Client: What is the target, and where does the binder sit?

Consultant: It is a CS domain-containing protein from Clupeocephala, possibly just one domain of it. The site spans a strand, the surrounding loops, a helix and an acidic tail. Every structure and every verdict on binding here comes from computation, not measurement.

Client: The target sequence is: MPPIVRPDDCQPAKTLWFDRKKYITINFLVQKATNVQVDIQDTKMILSCKDDDDNNIYNEIEFYDRVHKNDSREKVYDRTINVLIRKMKDNVAWPRLTKDTAKPAWLSVDFDNWRDWEHEEEDGQAEFEQYMDMLSDMKQKGEPPSMDDLDLDSD

The starting design, a helical minibinder of 91 residues, is: SGEAEEALRKAVAILFKYLKKDIKEFADDHMKDLSPENRKEIEEQMQIMYNALKAAAKKYLMSEERVERVFYRMMFYMHKKVKKLKKEENQ

The predicted pose of the binder on its target:
Amino acid sequence: MPPIVRPDDCQPAKTLWFDRKKYITINFLVQKATNVQVDIQDTKMILSCKDDDDNNIYNEIEFYDRVHKNDSREKVYDRTINVLIRKMKDNVAWPRLTKDTAKPAWLSVDFDNWRDWEHEEEDGQAEFEQYMDMLSDMKQKGEPPSMDDLDLDSD
Amino acid sequence: SGEAEEALRKAVAILFKYLKKDIKEFADDHMKDLSPENRKEIEEQMQIMYNALKAAAKKYLMSEERVERVFYRMMFYMHKKVKKLKKEENQ
Repeated sequence: MPPIVRPDDCQPAKTLWFDRKKYITINFLVQKATNVQVDIQDTKMILSCKDDDDNNIYNEIEFYDRVHKNDSREKVYDRTINVLIRKMKDNVAWPRLTKDTAKPAWLSVDFDNWRDWEHEEEDGQAEFEQYMDMLSDMKQKGEPPSMDDLDLDSD
Repeated sequence: SGEAEEALRKAVAILFKYLKKDIKEFADDHMKDLSPENRKEIEEQMQIMYNALKAAAKKYLMSEERVERVFYRMMFYMHKKVKKLKKEENQ
């Protein structure tokens, strides 16, 4: 695949993502995309395309961790470009999509599809929900309840 | 070491500036359709959530990655609450 060149006059697409045990799902919100080029490498990906208004769309993502590029793919739909990324390390949750903690302004978590899959099999999920219920009942409060009893993930 | 601890605290402080932007973006993306009363209530709850996580990060010397994971669990909880409120307002 020839290298994708960043156009001089381009803008990023709004991008939503979530992770699962084996895959990262990335949706680039582009209407009726044309001239779509997606380059998925072991540590990064690049999207280049045109949107419905003939704008040059360009997004570059350096991934949090390594991926299996040959087990990854894109699909182009009327309102999105869906990219499925196979994680190199199964069962390791990504805290962010990007290597850098400085998050791009165009990138957000897809909360409609997000799941707390790490904790679905643990009693700690119920305790976390109880803690959040206590926090949400606070009004102009003093010190928040202690997190000492929560099963906060260790690496 | 005291130097490693200070570097972590600085990195986490910078992270919390980005998390504050995430909260604002969440409000803009998911809460535009809520009544002003419900939006204000959720924003106040998110501020309490943000302050609680910030205090915990400092108390337990949490890594950036740990803070991010807990933050998105908290934001998911808030997202479910917003979704429920939207449903109730449309009835």

Taking the best design so far as the reference, what do binder substitutions R66K and K81A do?

Consultant: R66 lies against target L152 and D153, hydrogen bonding to their backbone, while K81 hydrogen bonds to target S136. The modelled interaction gets weaker. K66 only grazes target S154, and A81 has no lasting partner. Either loss could be responsible.

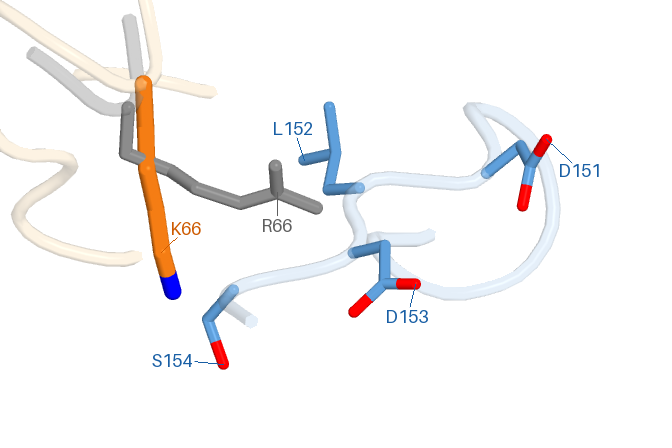
R66K near target D151 to S154, with the old side chain gray, the new one orange and target residues blue. Each close-up shows one of several predicted models, with close polar atoms joined by dashes; some don't hold up in repeat predictions, and the text doesn't count them.

Client: What about Y18E with E68M?

Consultant: Y18 rests on target A102; E68 touches target P95 and forms a salt bridge with R96. Predicted affinity falls. E18 reaches target T101 and A102, but M68 keeps only P95. Target R96 also loses its bridge to binder E65 while gaining one to E64, so disturbed charge pairing is one possible cause.

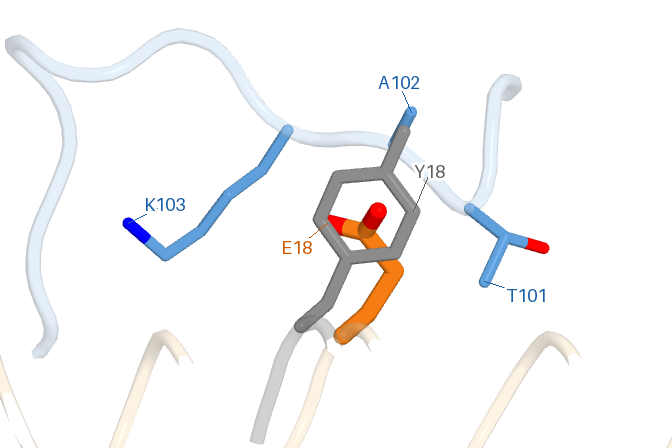
Y18E beside target T101, A102 and K103.

Client: And E65F with R69M?

Consultant: Both original residues touch target P95. E65 also meets target Y64 and pairs with R96, while R69 pairs with target E118. This variant's modelled interaction is far weaker. F65 and M69 still touch P95, and M69 adds target A93, but neither can form a salt bridge. Nonpolar contact seems a poor replacement for charge here.

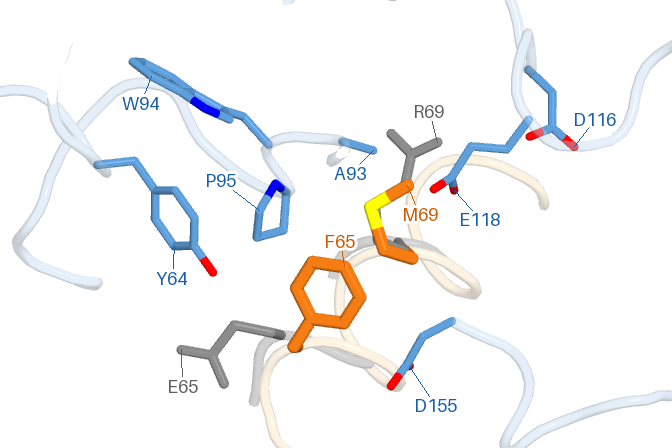
E65F and R69M with target Y64, A93, P95 and E118.

Client: How does F26M with I48V fare?

Consultant: F26 leans on target F111, and I48 on target L135 and M138. Predicted affinity drops. M26 retains F111, while V48 retains L135 and trades M138 for K139. Losing an aromatic ring or shortening the branched side chain could each loosen the fit.

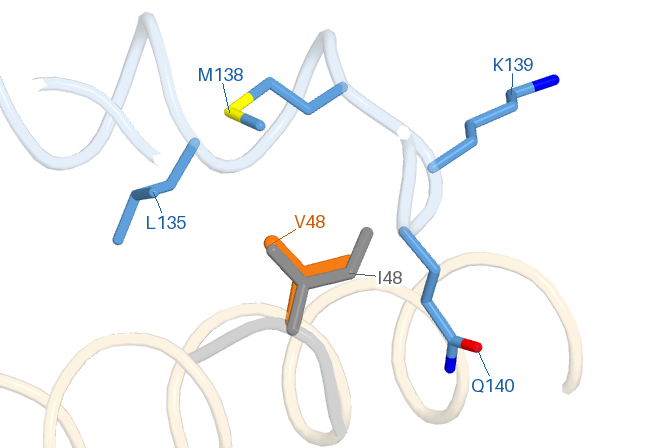
I48V near target L135, M138 and K139.

Client: Suppose I48V comes with Y72W instead?

Consultant: I48 touches target L135 and M138, and Y72 covers target V109 and F111. The modelled interaction weakens. Both new residues keep those partners, though binder E65 loses its bridge to target R96, and binder H79 its hydrogen bond to target D112. Valine is a suspect in both variants, but is never tested alone.

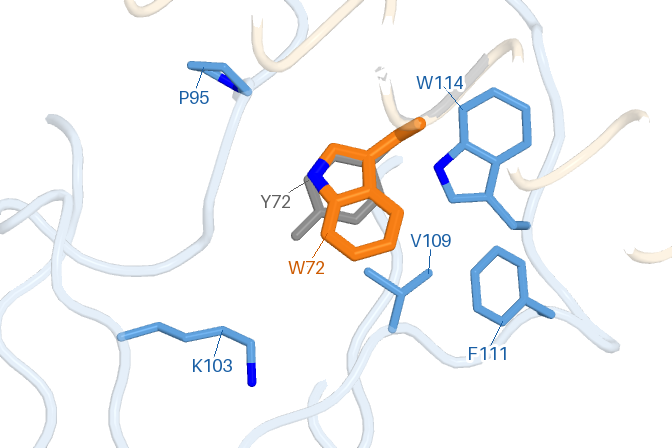
Y72W among target V109, F111 and W114.

Client: What happens with R73K alone?

Consultant: R73 nestles among target W114, H119 and F128 and forms a salt bridge with D116. Predicted affinity falls. K73 keeps the bridge and W114 and picks up target L152, but loses H119 and F128. Positive charge is apparently not enough: arginine's broad, flat end probably suits these aromatic neighbours better.

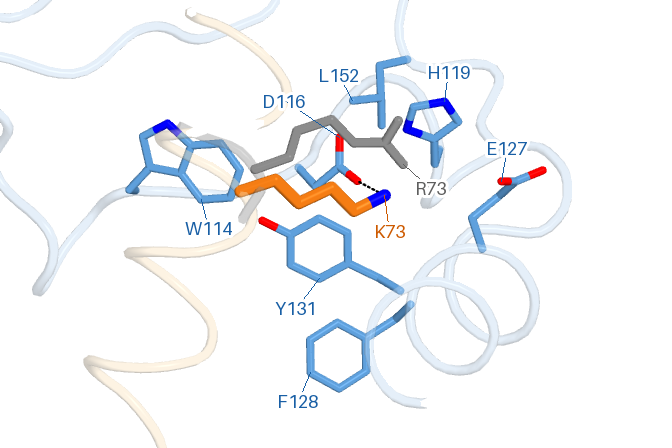
R73K with target W114, D116, H119, F128 and L152.

Client: And D29A with K59R?

Consultant: D29 forms a salt bridge with target K14, and K59 with target D148. Predicted affinity is about level, so the reference stays. A29 has no stable contact and R59 merely brushes D148. These bridges seem dispensable, as ion pairs exposed to water often are.

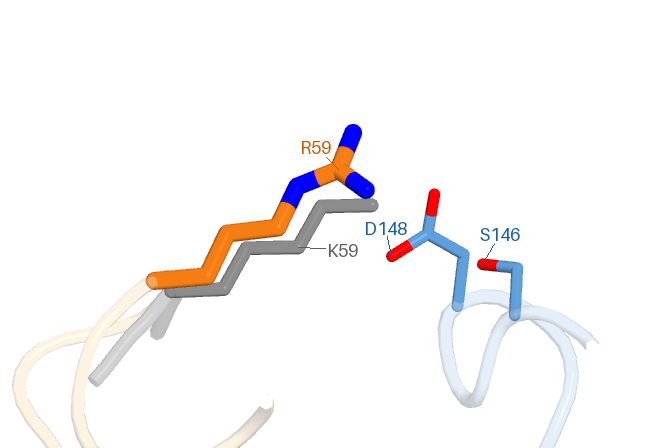
K59R beside target S146 and D148.

Client: What comes of R66Q with R73I?

Consultant: R66 holds the target's tail at L152 and D153, and R73 joins target D116 and its aromatic neighbours. The modelled interaction gets much weaker. The binder can no longer be placed reliably, so new contacts cannot be described. R73K makes position 73 a plausible cause, though R66Q may contribute.

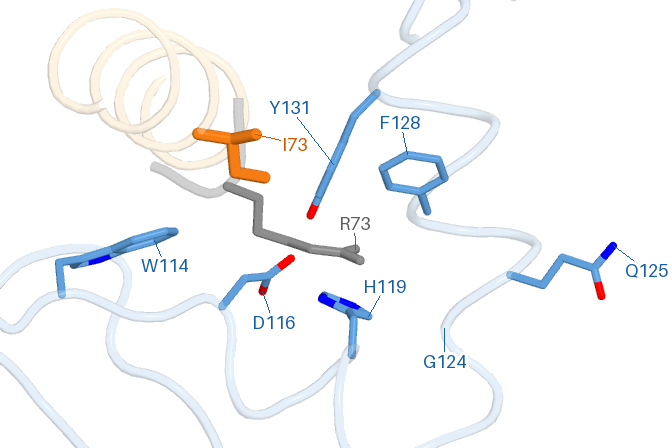
R73I with target W114, D116, H119 and F128.

Client: How about F76I with K81Y?

Consultant: F76 sits against target F111 and W114, and K81 hydrogen bonds to target S136. Predicted affinity falls sharply, leaving the arrangement of the complex uncertain. Isoleucine may fail to fill the phenyl ring's place beside those aromatics, but its effect cannot be separated from that of K81Y.

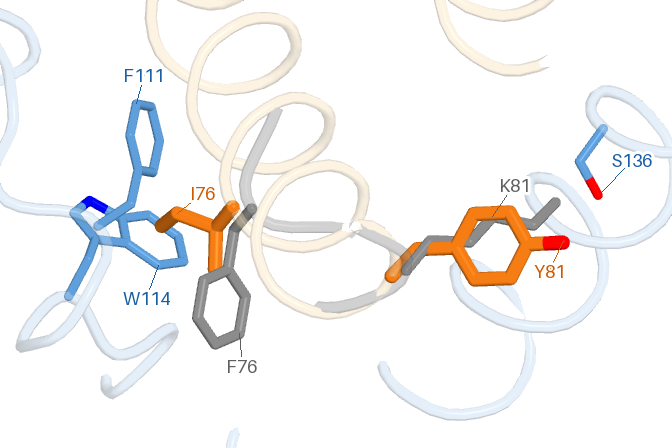
F76I and K81Y near target F111, W114 and S136, with the variant laid onto the reference's pose.

Client: What do Y18I and D22E do?

Consultant: Y18 touches target A102, and D22 pairs with target K103. The modelled interaction gets stronger, and this variant becomes the reference. I18 meets both T101 and A102, while E22 keeps the salt bridge and also lies along K103. Elsewhere, binder K83 gains a bridge to target D112. A closer fit to the loop may explain the gain, though neither substitution can claim it alone.

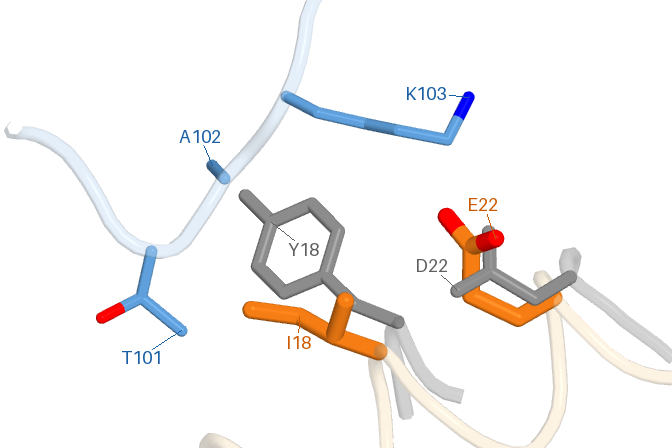
Y18I and D22E beside target T101, A102 and K103.

Client: And H79Y?

Consultant: In the current reference, H79 touches target F111 and D112 without the hydrogen bond it has in the starting design. Predicted affinity rises, so H79Y is carried forward. Y79 keeps both neighbours and hydrogen bonds to D112. Tyrosine probably suits this mixed surface by offering a ring to the phenylalanine and a hydroxyl to the aspartate.

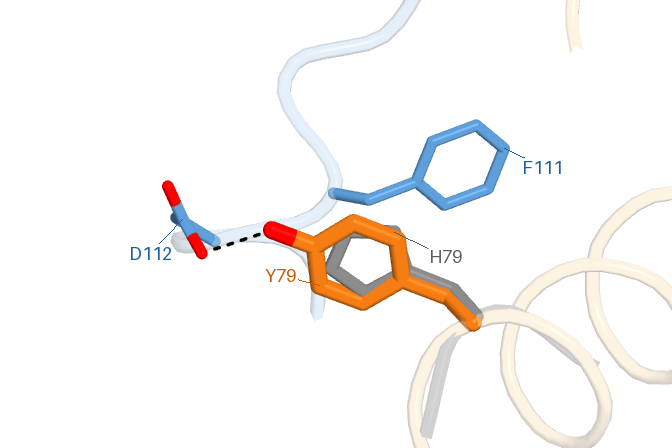
H79Y next to target F111 and D112.

Client: What does R66Y do?

Consultant: R66 rests on target L152 and D153, hydrogen bonding to the L152 backbone. The modelled interaction hardly changes, and arginine stays. Y66 touches both residues and bonds to the backbone of each, suggesting that this contact needs no positive charge despite the tail's acidity.

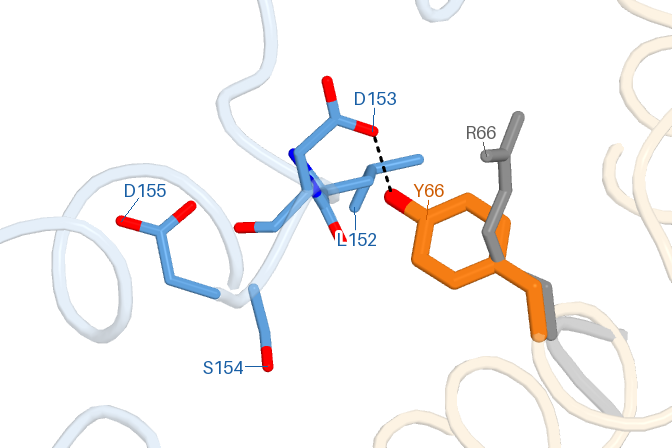
R66Y along target L152 to D155.

Client: And R66K by itself?

Consultant: It replaces the same arginine at target L152 and D153. Predicted affinity holds about steady, leaving the reference unchanged. K66 touches L152 and hydrogen bonds to the backbone of target D151. That tolerance points toward K81A as the trouble in the earlier pairing, although the reference has changed since then.

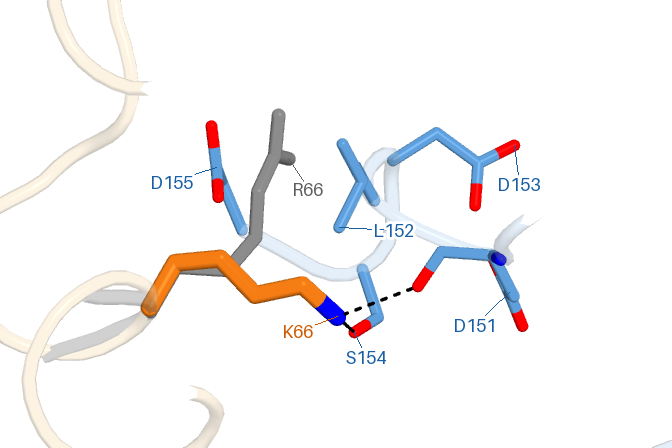
R66K along target D151 to D155.

Client: How does I48L with Y77Q turn out?

Consultant: Here I48 touches target L135, while Y77 lies over target E129 and M132 and hydrogen bonds to D133. The modelled interaction becomes far weaker. Neither replacement keeps a consistent contact, the binder shifts, and its A52 and A56 leave target P144 and M147. Glutamine lacks tyrosine's ring and reach, and leucine branches differently from isoleucine, so either could unseat the binder from the target's helix.

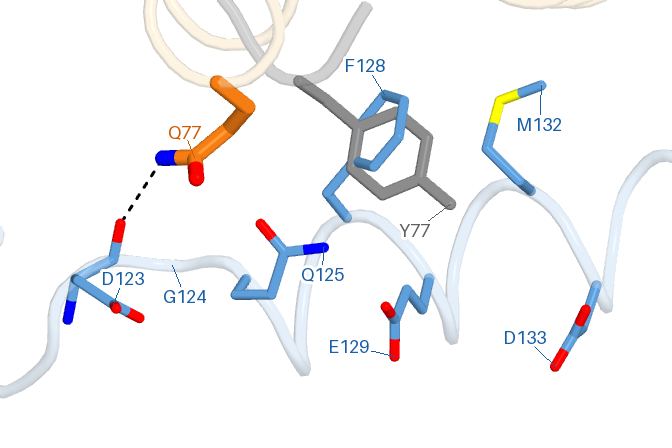
Y77Q near target F128, E129, M132 and D133.

Client: What about E44K with Q45E?

Consultant: E44 has no regular partner on the target, and Q45 touches target S136. Predicted affinity falls steeply. K44 remains unengaged, and E45 only skims target K139. Binder A52 and A56 lose target P144 and M147, and binder Y60 loses a hydrogen bond to target D148. The second helix seems to lose its hold on the tail, but the local contacts do not explain why.

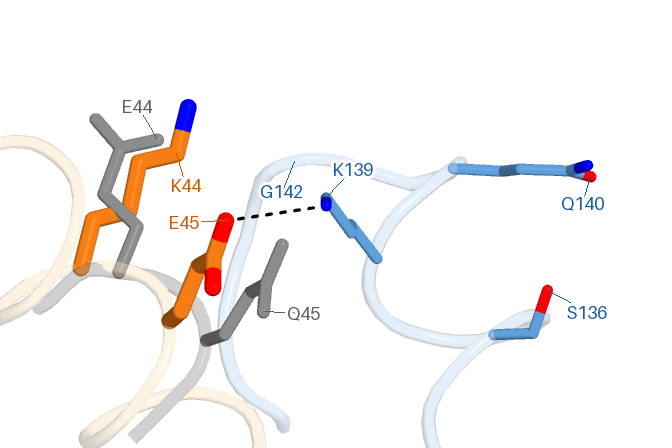
E44K and Q45E near target S136, K139 and Q140.

Client: And Q45I with K59E?

Consultant: Q45 meets target S136, and K59 now only brushes target S146 and D148. The modelled interaction is much the same, so neither substitution is kept. I45 maintains the S136 contact, and E59 puts a negative charge near D148. Glutamine thus appears optional at 45, and position 59 permissive, unless opposing effects cancel.

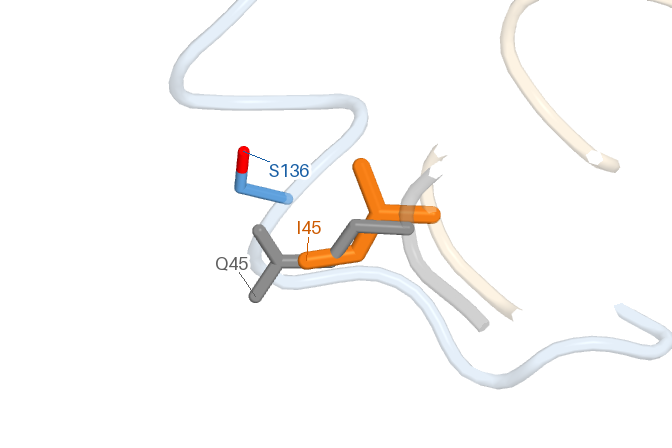
Q45I beside target S136.

Client: What follows from I18L with E64V?

Consultant: I18 sits on target T101 and A102, while binder E64 scarcely reaches T101. Predicted affinity rises, and both substitutions enter the reference. L18 keeps the same partners, V64 lightly touches target R96 and T101, and binder Y60 gains contact with target M147. Better nonpolar fit is possible, but these small changes do not settle the cause.

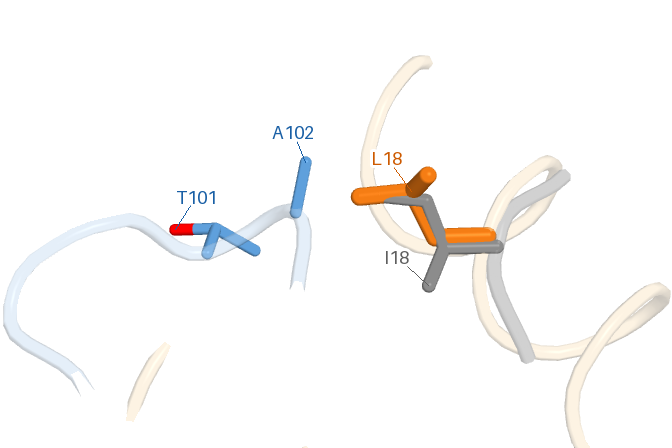
I18L against target T101 and A102.

Client: How does E68Q compare?

Consultant: E68 lies against target P95 and R96, forming a salt bridge with the latter. Predicted affinity barely moves, and glutamate stays. Q68 keeps both neighbours and hydrogen bonds to R96. A neutral polar partner apparently suffices, something the earlier methionine could not offer in the same way.

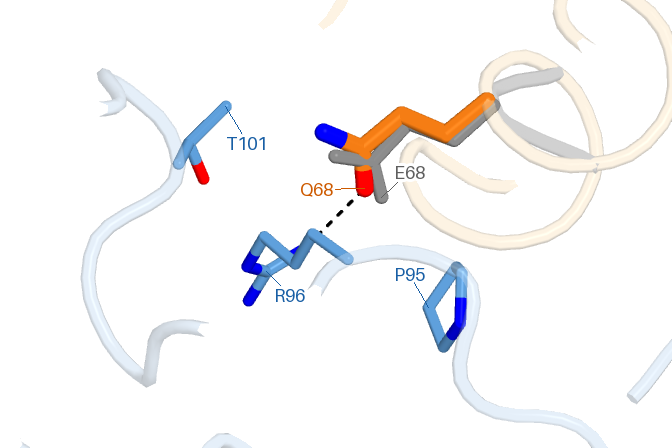
E68Q with target P95, R96 and T101.

Client: Which design is best overall?

Consultant: The one carrying Y18L, D22E, E64V and H79Y relative to the start. Its modelled interaction is far stronger than the starting design's, and its interface is predicted with confidence, though real binding remains unknown.

Its sequence is: SGEAEEALRKAVAILFKLLKKEIKEFADDHMKDLSPENRKEIEEQMQIMYNALKAAAKKYLMSVERVERVFYRMMFYMYKKVKKLKKEENQ

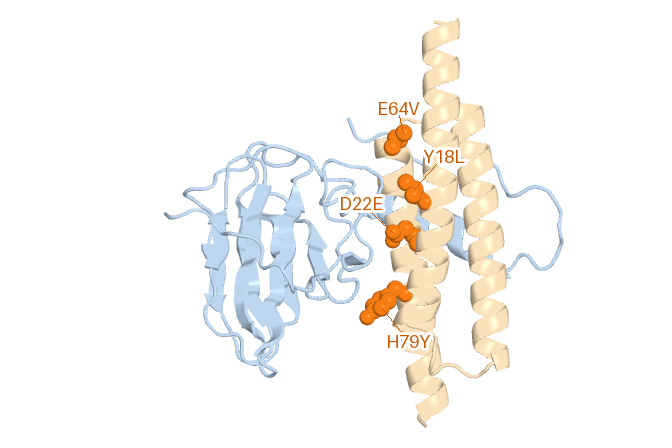
The whole final complex, with the target pale blue, the binder pale orange and side chains that differ from the start as orange spheres.

Client: So what does this target want from a binder?

Consultant: The predictions favor a third helix rich in aromatics. Binder Y72, F76 and Y79 gather around target F111, with Y79 also bonding to D112, while binder Y77 meets the target's helix at M132 and D133. The clearest evidence, from single substitutions, is for tyrosine over histidine at 79 and arginine over lysine at 73.

Paired substitutions give less certain support for keeping binder E65 and R69 opposite target R96 and E118, along with binder F26, I48 and K81. They also favor leucine at 18, glutamate at 22 and valine at 64, near the target loop from T101 to K103. Binder position 68 accepts glutamate or glutamine, 66 accepts several long hydrogen bond donors, and 29 and 59 appear tolerant.

The predictions disfavor making 65 and 69 nonpolar together, combining E44K with Q45E, and the variants that remove the rings at 76 or 77 or put isoleucine at 73.